Designing a small helical binder for a copper-binding protein

The target was a copper-binding protein from Sphingomonadales, possibly just one domain of it, and the site lay mostly on its loops. Every structure and binding effect described here was inferred by computation, not observed.

Target sequence: MRSLSLAVCGLLLAGPGFAQSPNWLNARTIEIDMKNFAFVPATITLQRGVPYRLRFVNTAGGGHNFVAKAFFQQASIAPASRSTINKGEVDLGGGESGDVRLVVNRIGTYDVHCSHFMHSIFGMKGKIVVR

Starting 82-residue binder: DDAIEKILKPFEKDMADLIEKGDLSKMDKVLEKYEKDIRKNAKKKGLSPEEVKDLLAFMRRVVKNLKNPSIRKLFLKEYNNQ

The predicted pose of the binder on its target:
């Protein structure tokens, strides 16, 4: 009886993006309610370098959006989430939801608002604080 | 257009017109007119009870804040830029 020992040298191939991608599966979820006429919570605190899932939910009957151009511009957005953002905005019809998976790269405070100026001026605004 | 936006567009115009004419004392009376119409016609306008509550609270907040001159200036600036 002779045992055949095959030494299989496993070549670990780092595929484009997977070996160096954020851990999207273990992303921390923060839910953001878009209401008439507020974001809840109004202040979102994120840690730089941590993968997040921002789950936007519009619980109102009409459309709202979450305008955060500077914030989204500095973030690394998961490829599957890029279609949820249009020109630095998350735009949801009534009862809709959307997910954005991202890593935040720059410490700072980022203003957010609804694009309708009445909503924004009179309370539909907030902040994202990155530390 | 949603039902709330159909109400808010005329309301913002009425507030802008009052500010431009210097008729600031009329804001509360105009608000009262909208409140009565919304409560009477909510179902016809397609508004849920929760939407009525939120809309009325918002419109009251608008009139309260427009008593501040700095907010009036900002409001008119943004209204005229849309």
């Amino acid at each position: 009886m002779r045992s055949l020992s095959l030494a299989v040298c496993g070549l670990l191939l780092a595929g484009p993006g997977f070996a160096q991608s954020p851990n999207w599966l273990n992303a921390r979820t923060i839910e953001i309610d878009m209401k008439n006429f507020a974001f809840v919570p109004a202040t979102i605190t994120l840690q730089r370098g941590v993968p997040y899932r921002l789950r936007f939910v519009n619980t109102a009957g009409g459309g709202h959006n979450f305008v955060a151009k500077a914030f989204f511009q500095q973030a690394s957005i998961a490829p599957a989430s890029r279609s949820t953002i249009n020109k630095g905005e998350v735009d949801l019809g009534g009862g809709e939801s959307g997910d954005v998976r991202l890593v935040v790269n720059r410490i700072g405070t980022y203003d957010v608002h609804c694009s309708h100026f009445m909503h924004s001026i009179f309370g539909m605004k907030g902040k994202i604080v990155v530390r | 257009d949603d039902a709330i936006e159909k109400i808010l567009k005329p309301f913002e115009k009425d507030m802008a017109d009052l500010i431009e004419k210097g008729d600031l004392s009329k804001m509360d009376k105009v608000l009262e007119k909208y409140e009565k119409d919304i409560r009477k016609n909510a179902k016809k306008k397609g508004l849920s009870p929760e939407e009525v509550k939120d809309l009325l609270a918002f419109m009251r907040r608008v009139v309260k804040n427009l008593k501040n001159p700095s907010i009036r200036k900002l409001f008119l600036k943004e209204y005229n830029n849309q």

The site comprised target Asn36, Phe37, Gly61, His116, Phe117, Met118, His119, Ile121, Phe122 and Gly123 in loops, and Lys125 on a strand. The binder faced it with helices 1, 3 and 4. Each variant carried several replacements and was compared with the parent, the best design up to that point.

Applied to the starting binder, phenylalanine 11 to glutamine, aspartate 54 to tyrosine and phenylalanine 58 to isoleucine were predicted to be strongly detrimental. No reliable bound pose emerged. Binder Phe11 had rested on target Met118, and Phe58 on target Phe37, Met118, His119 and Phe122, so losing these rings probably removed important hydrophobic packing.

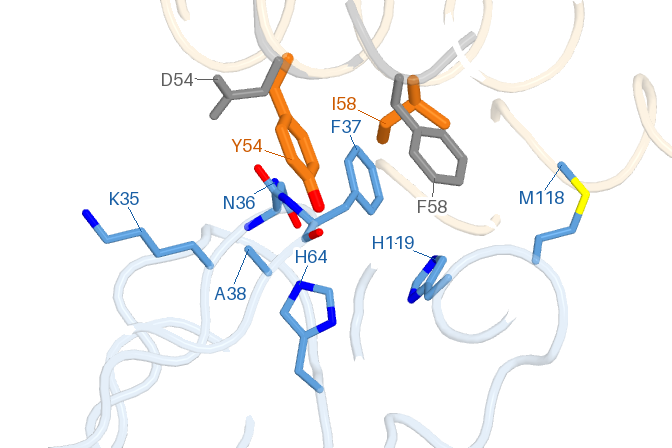
Phenylalanine 58 to isoleucine and aspartate 54 to tyrosine, overlaid on the parent's pose near target Asn36, Phe37 and Met118, with old side chains gray, new ones orange and target residues blue. Here and below, any dashes link polar atoms that lie close in one sampled model; the text follows the consensus of the predictions, so the two can differ.

With phenylalanine 58 to methionine, tyrosine 79 to alanine and glutamine 82 to serine, predicted binding went down sharply. The complex could not be modelled convincingly. Besides losing the Phe58 ring, the binder had shortened side chains that covered target Phe117.

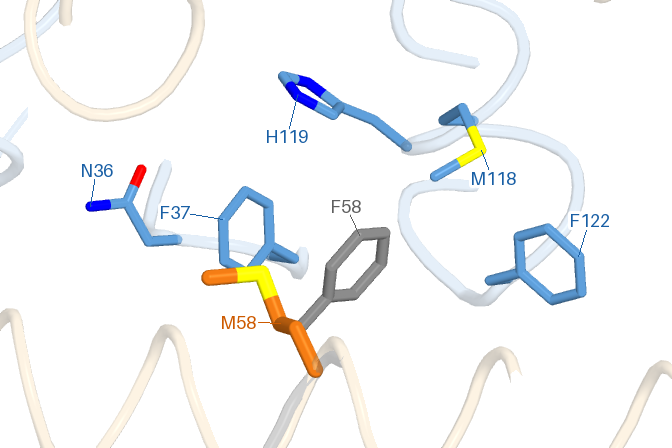
Phenylalanine 58 to methionine, overlaid on the parent's pose near target Phe37, Met118 and Phe122.

With glutamate 12 to tyrosine, methionine 15 to leucine and asparagine 65 to arginine, computed affinity rose greatly, and this variant became the parent. On helix 1, Tyr12 lay against target Phe117 and Met118 as glutamate had, but a ring plausibly suited those nonpolar neighbours better. Leu15 made no steady contact, and Arg65 kept the packing on target Phe122 despite approaching the like charge of Lys125. Binder Arg61 and Glu78 gained hydrogen bonds to the backbone of target Phe37 and Met118, respectively. Meanwhile, binder Glu5 lost its bond to target His116, and Phe58 withdrew from Met118 and His119.

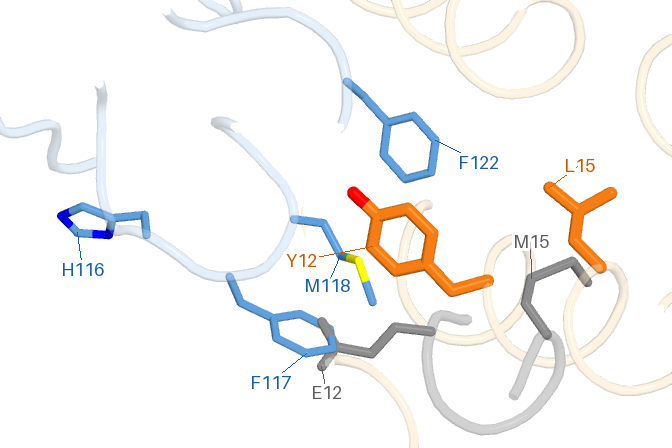
Glutamate 12 to tyrosine and methionine 15 to leucine, with target Phe117, Met118 and Phe122.

Isoleucine 4 to valine, phenylalanine 58 to tyrosine and leucine 66 to phenylalanine were evaluated together, and the prediction was highly unfavorable. All kept their partners, target Phe37, Phe122 or both, but binder Arg61 lost its bond to Phe37. Extra bulk on helix 3 may have disturbed the fit.

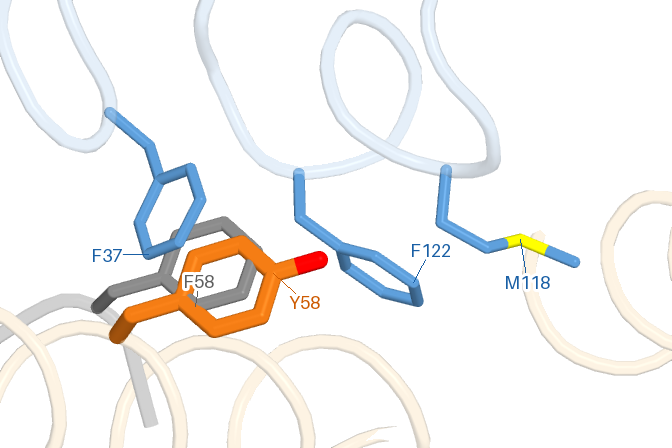
Phenylalanine 58 to tyrosine, with target Phe37, Met118 and Phe122.

With aspartate 2 to glutamine, arginine 65 to methionine and tyrosine 79 to leucine in place, the binder was expected to bind worse. Met65 removed the like-charge pairing and Leu79 reached target Phe117 as well as Met118. However, binder Ile4 left target Phe37 and Glu78 lost its backbone bond, which may have outweighed those changes.

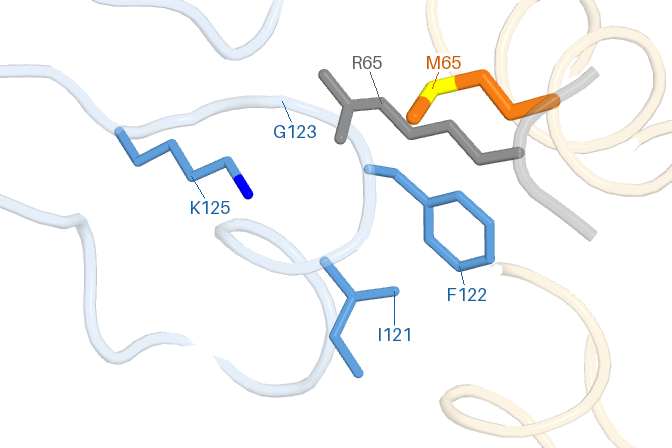
Arginine 65 to methionine, with target Phe122 and Lys125.

The modelled interaction of the variant with tyrosine 12 to aspartate, glutamate 20 to leucine and arginine 65 to lysine lost much strength against the parent. Its placement was uncertain. Position 20 had made no steady contact and lysine preserved the charge at 65, leaving a short acid beside target Phe117 and Met118 as the likeliest cause.

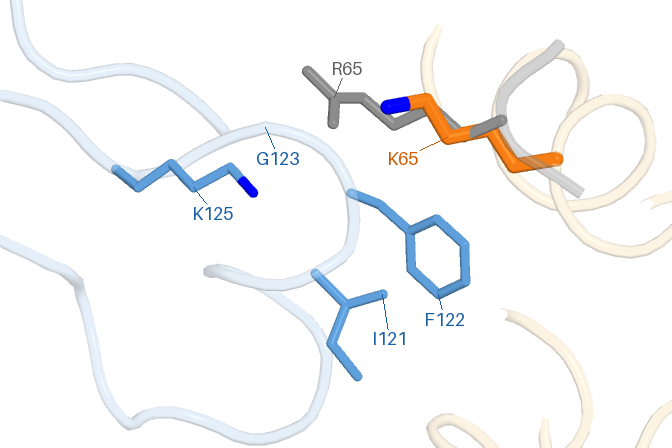
Arginine 65 to lysine, with target Phe122 and Lys125.

Arginine 61 to glutamine, valine 62 to leucine and glutamate 78 to glutamine were predicted to be very detrimental. Gln61 touched target Phe37 and Phe122 without arginine's backbone bonds. Although Leu62 reached target Met118 and Gln78 kept its bond there, the binder shifted toward target Gly61, and helix 1 lost its hold on Phe37.

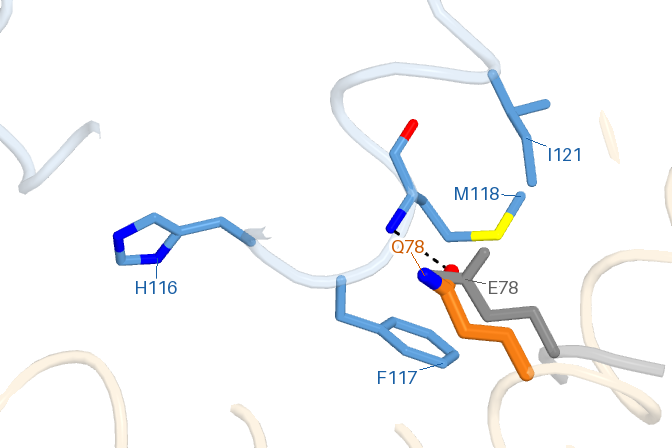
Glutamate 78 to glutamine, with target Phe117, Met118 and Ile121.

After tyrosine 12 to glutamine, phenylalanine 75 to glutamate and glutamine 82 to histidine, computed binding dropped steeply. No dependable pose was found. Polar side chains had displaced rings covering target Phe117, Met118 and Phe122, and burying a charge at 75 would probably have been costly.

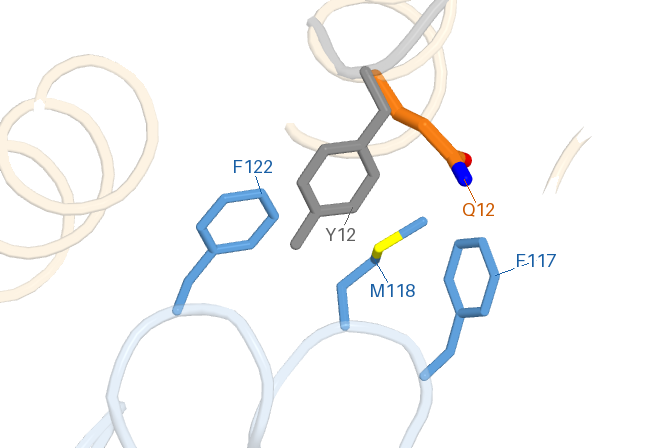
Tyrosine 12 to glutamine, overlaid on the parent's pose near target Phe117 and Met118.

With aspartate 54 to tyrosine, valine 62 to lysine and phenylalanine 75 to leucine, predicted affinity fell far below the parent's. The binder found no clear seat. Its Val62 and Phe75 had both met target Phe122, which presumably paired poorly with a charged lysine and a smaller leucine.

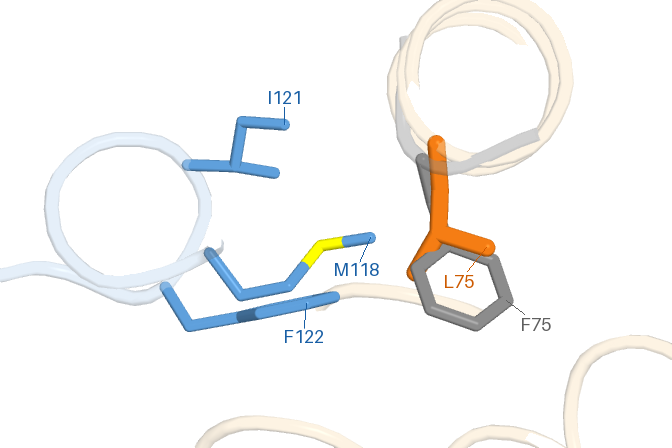
Phenylalanine 75 to leucine, overlaid on the parent's pose near target Met118 and Phe122.

For glutamate 5 to phenylalanine, phenylalanine 58 to leucine and glutamine 82 to leucine, the computed verdict was strongly unfavorable. The pose was too uncertain to read. Binder Glu5 had only grazed target His119, whereas Phe58 had bridged target Phe37 and Phe122, a job leucine may have done poorly.

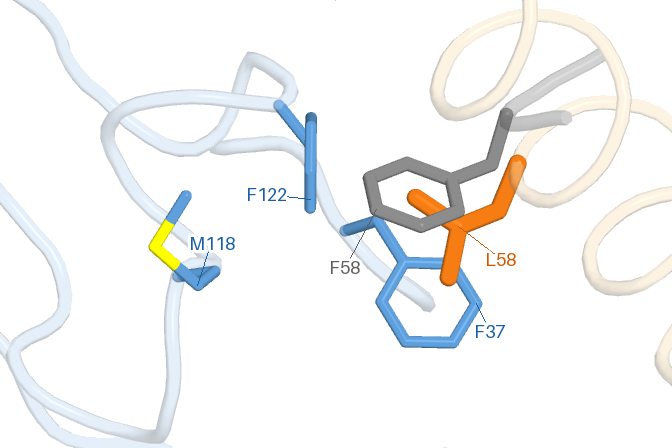
Phenylalanine 58 to leucine, with target Phe37 and Phe122.

Carrying phenylalanine 58 to methionine, valine 62 to alanine and leucine 74 to methionine, the binder was expected to bind much worse. Met58 kept target Phe37 but traded Phe122 for His119, while Ala62 offered Phe122 less surface and Met74 only brushed Ile121. Binder Arg61 and Glu78 lost their bonds to target Phe37 and Met118, suggesting that packing and hydrogen bonding depended on each other.

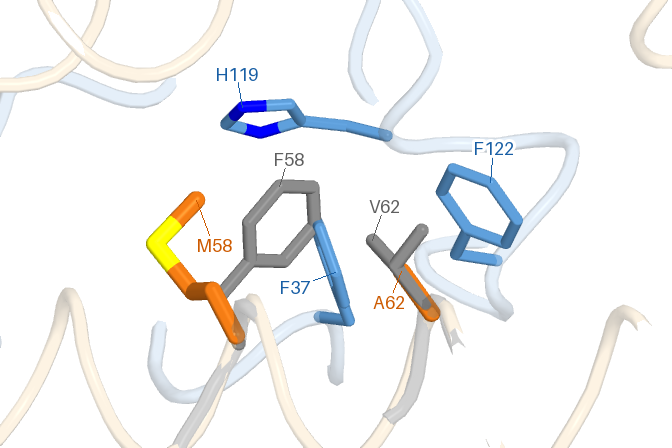
Phenylalanine 58 to methionine and valine 62 to alanine near target Phe37, His119 and Phe122, with the parent overlaid on the variant's pose.

The variant with phenylalanine 58 to methionine, leucine 66 to phenylalanine and phenylalanine 75 to leucine made a far weaker predicted interaction. It yielded no trustworthy pose. All these positions had surrounded target Phe122 and all stayed hydrophobic, so shape apparently mattered too.

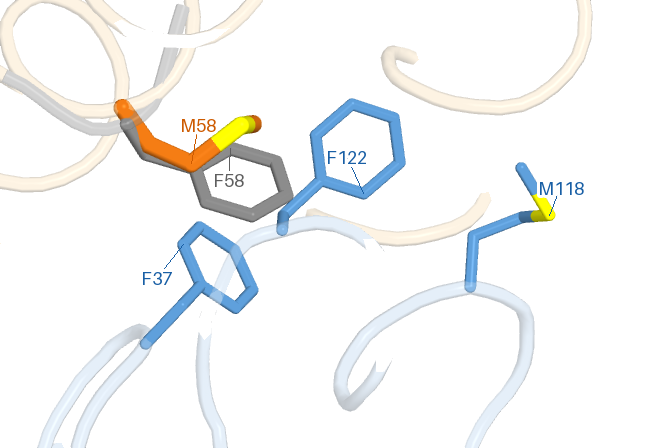
Phenylalanine 58 to methionine, with target Phe37, Met118 and Phe122.

Valine 62 to isoleucine, arginine 65 to glutamine and glutamine 82 to glutamate were predicted to be roughly neutral, and the parent was kept. Ile62 and Gln65 still met target Phe122, and Glu82 still met Phe117. Removing the positive charge near target Lys125 brought no net gain in this combination.

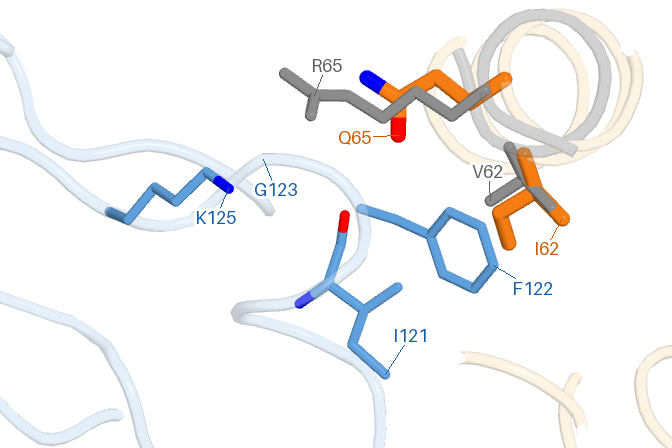
Arginine 65 to glutamine and valine 62 to isoleucine, with target Phe122 and Lys125.

With isoleucine 4 to valine, isoleucine 38 to valine and tyrosine 79 to tryptophan, modelled binding went up, making this the new parent. On helix 4, Trp79 spanned target Phe117 and Met118, where tyrosine had met only Met118. Val4 stayed on target Phe37, Val38 made no steady contact, and binder Glu5 gained a hydrogen bond to target His119. The broader ring plausibly helped, though it was not tested alone.

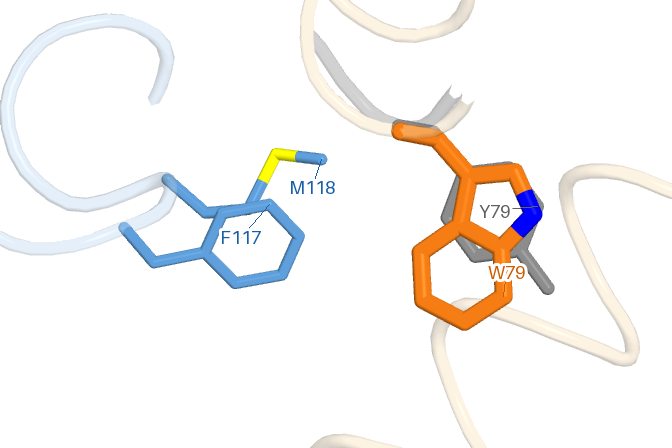
Tyrosine 79 to tryptophan, with target Phe117 and Met118.

With valine 4 to isoleucine, leucine 74 to tyrosine and glutamate 78 to methionine, computed affinity fell. Ile4 and Tyr74 retained target Phe37 and Ile121, respectively. Met78 lost contact with target Phe117 and could not accept glutamate's hydrogen bond from the Met118 backbone, a likely contributor.

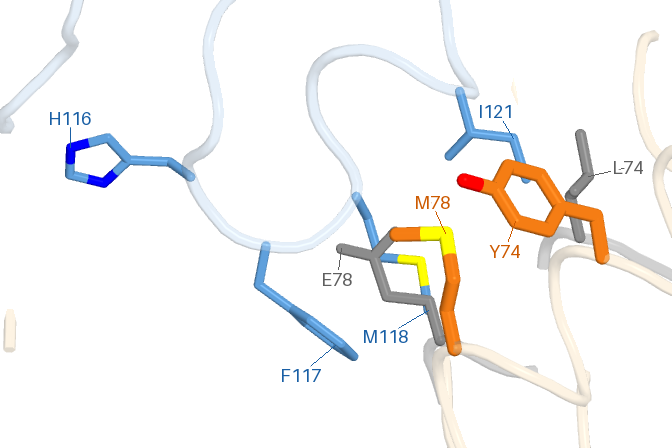
Glutamate 78 to methionine and leucine 74 to tyrosine, with target Phe117, Met118 and Ile121.

The prediction for arginine 61 to glutamate, arginine 65 to histidine and glutamate 78 to glutamine was unfavorable. Gln78 preserved glutamate's contacts, pointing suspicion at helix 3. There, Glu61 could not donate hydrogen bonds to the backbone of target Phe37 and Phe122, and His65 lacked a bond that Arg65 made to the Ile121 backbone in this parent.

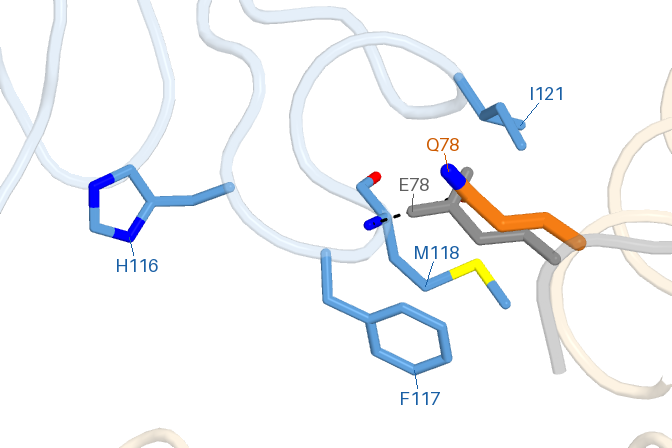
Glutamate 78 to glutamine, with target Phe117, Met118 and Ile121.

Given lysine 9 to tryptophan, tyrosine 12 to leucine and glutamate 78 to isoleucine, the binder was expected to bind far worse. No credible complex formed. The Tyr12 ring and Glu78's hydrogen-bonding group had both served target Met118, and aliphatic side chains probably replaced neither adequately.

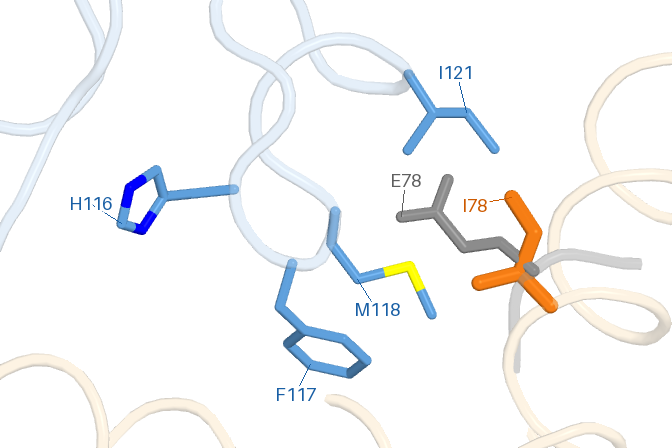
Glutamate 78 to isoleucine, with target Phe117, Met118 and Ile121.

The variant with aspartate 1 to asparagine, glutamate 5 to arginine and arginine 61 to glutamate lost a great deal of modelled strength. Arg5 gave up the bond to target His119, and Glu61 merely leaned on Phe37. The binder again slid toward target Gly61, taking its Val4 and Leu8 off Phe37, consistent with the lost hydrogen bonds having steadied the pose.

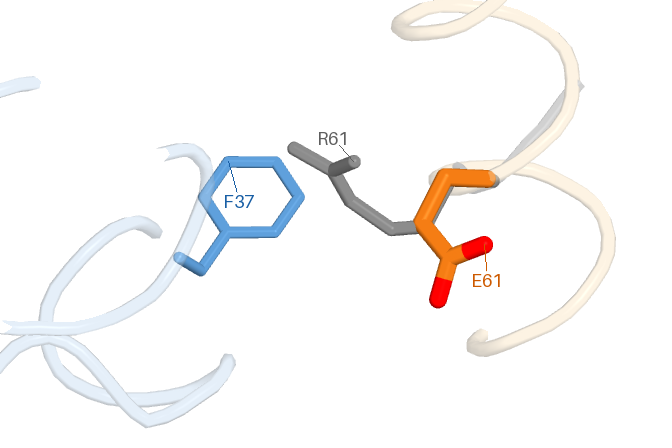
Arginine 61 to glutamate beside target Phe37, with the parent overlaid on the variant's pose.

Valine 4 to methionine, tyrosine 12 to phenylalanine and lysine 33 to glutamate were predicted to be strongly detrimental. Met4 added contact with target Asn36, Phe12 kept tyrosine's partners, and Glu33 made no steady contact. Binder Glu5 and Leu74 lost target His119 and Ile121, respectively, but the contacts did not fully explain so large a decline.

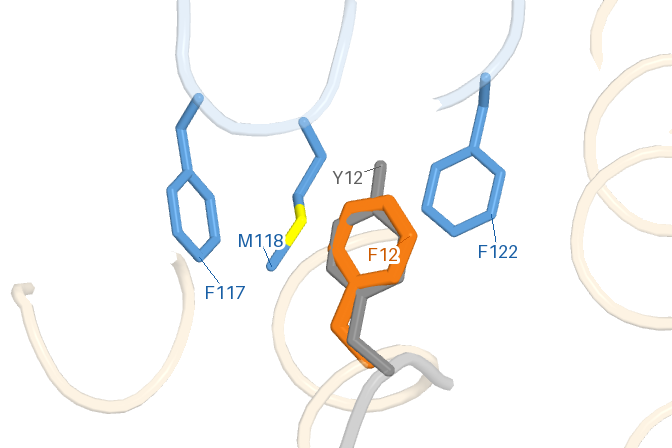
Tyrosine 12 to phenylalanine, with target Phe117, Met118 and Phe122.

The best design overall therefore combined Val4, Tyr12, Leu15, Val38, Arg65 and Trp79. It had a confidently modelled interface and was predicted to bind far better than the starting binder.

Final sequence: DDAVEKILKPFYKDLADLIEKGDLSKMDKVLEKYEKDVRKNAKKKGLSPEEVKDLLAFMRRVVKRLKNPSIRKLFLKEWNNQ

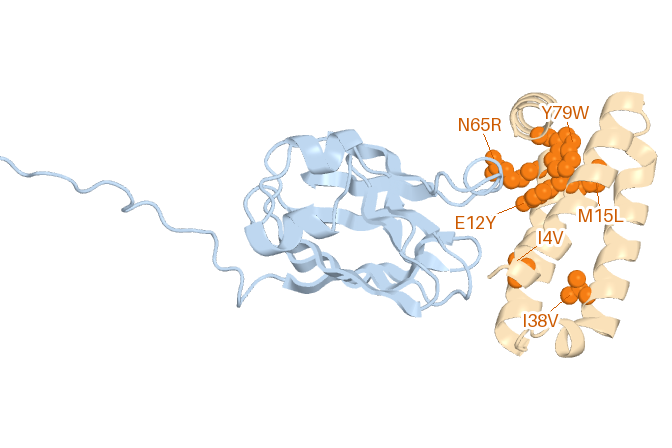
The final complex, with the target pale blue, the binder pale orange and side chains that differ from the start as orange spheres.

Because replacements always came in groups, the preference at any one position remained an inference. The predictions favored close nonpolar cover for target Phe37, Phe117, Met118 and Phe122. On the binder, that meant phenylalanine at 58 and 75, tyrosine at 12 and tryptophan at 79, supported by aliphatic side chains at 4, 8, 62, 66 and 74. They also favored hydrogen bonds to the target's loop backbone, from arginine at 61 and an acceptor such as glutamate at 78, with Glu5 reaching target His119. Binder positions 65 and 82 tolerated some polar alternatives, and 62 accepted isoleucine. The predictions argued against replacing Phe58, Phe75 or Tyr12, even conservatively, and against placing charge at 62, enlarging Leu66, or removing the hydrogen-bonding groups at 61 and 78.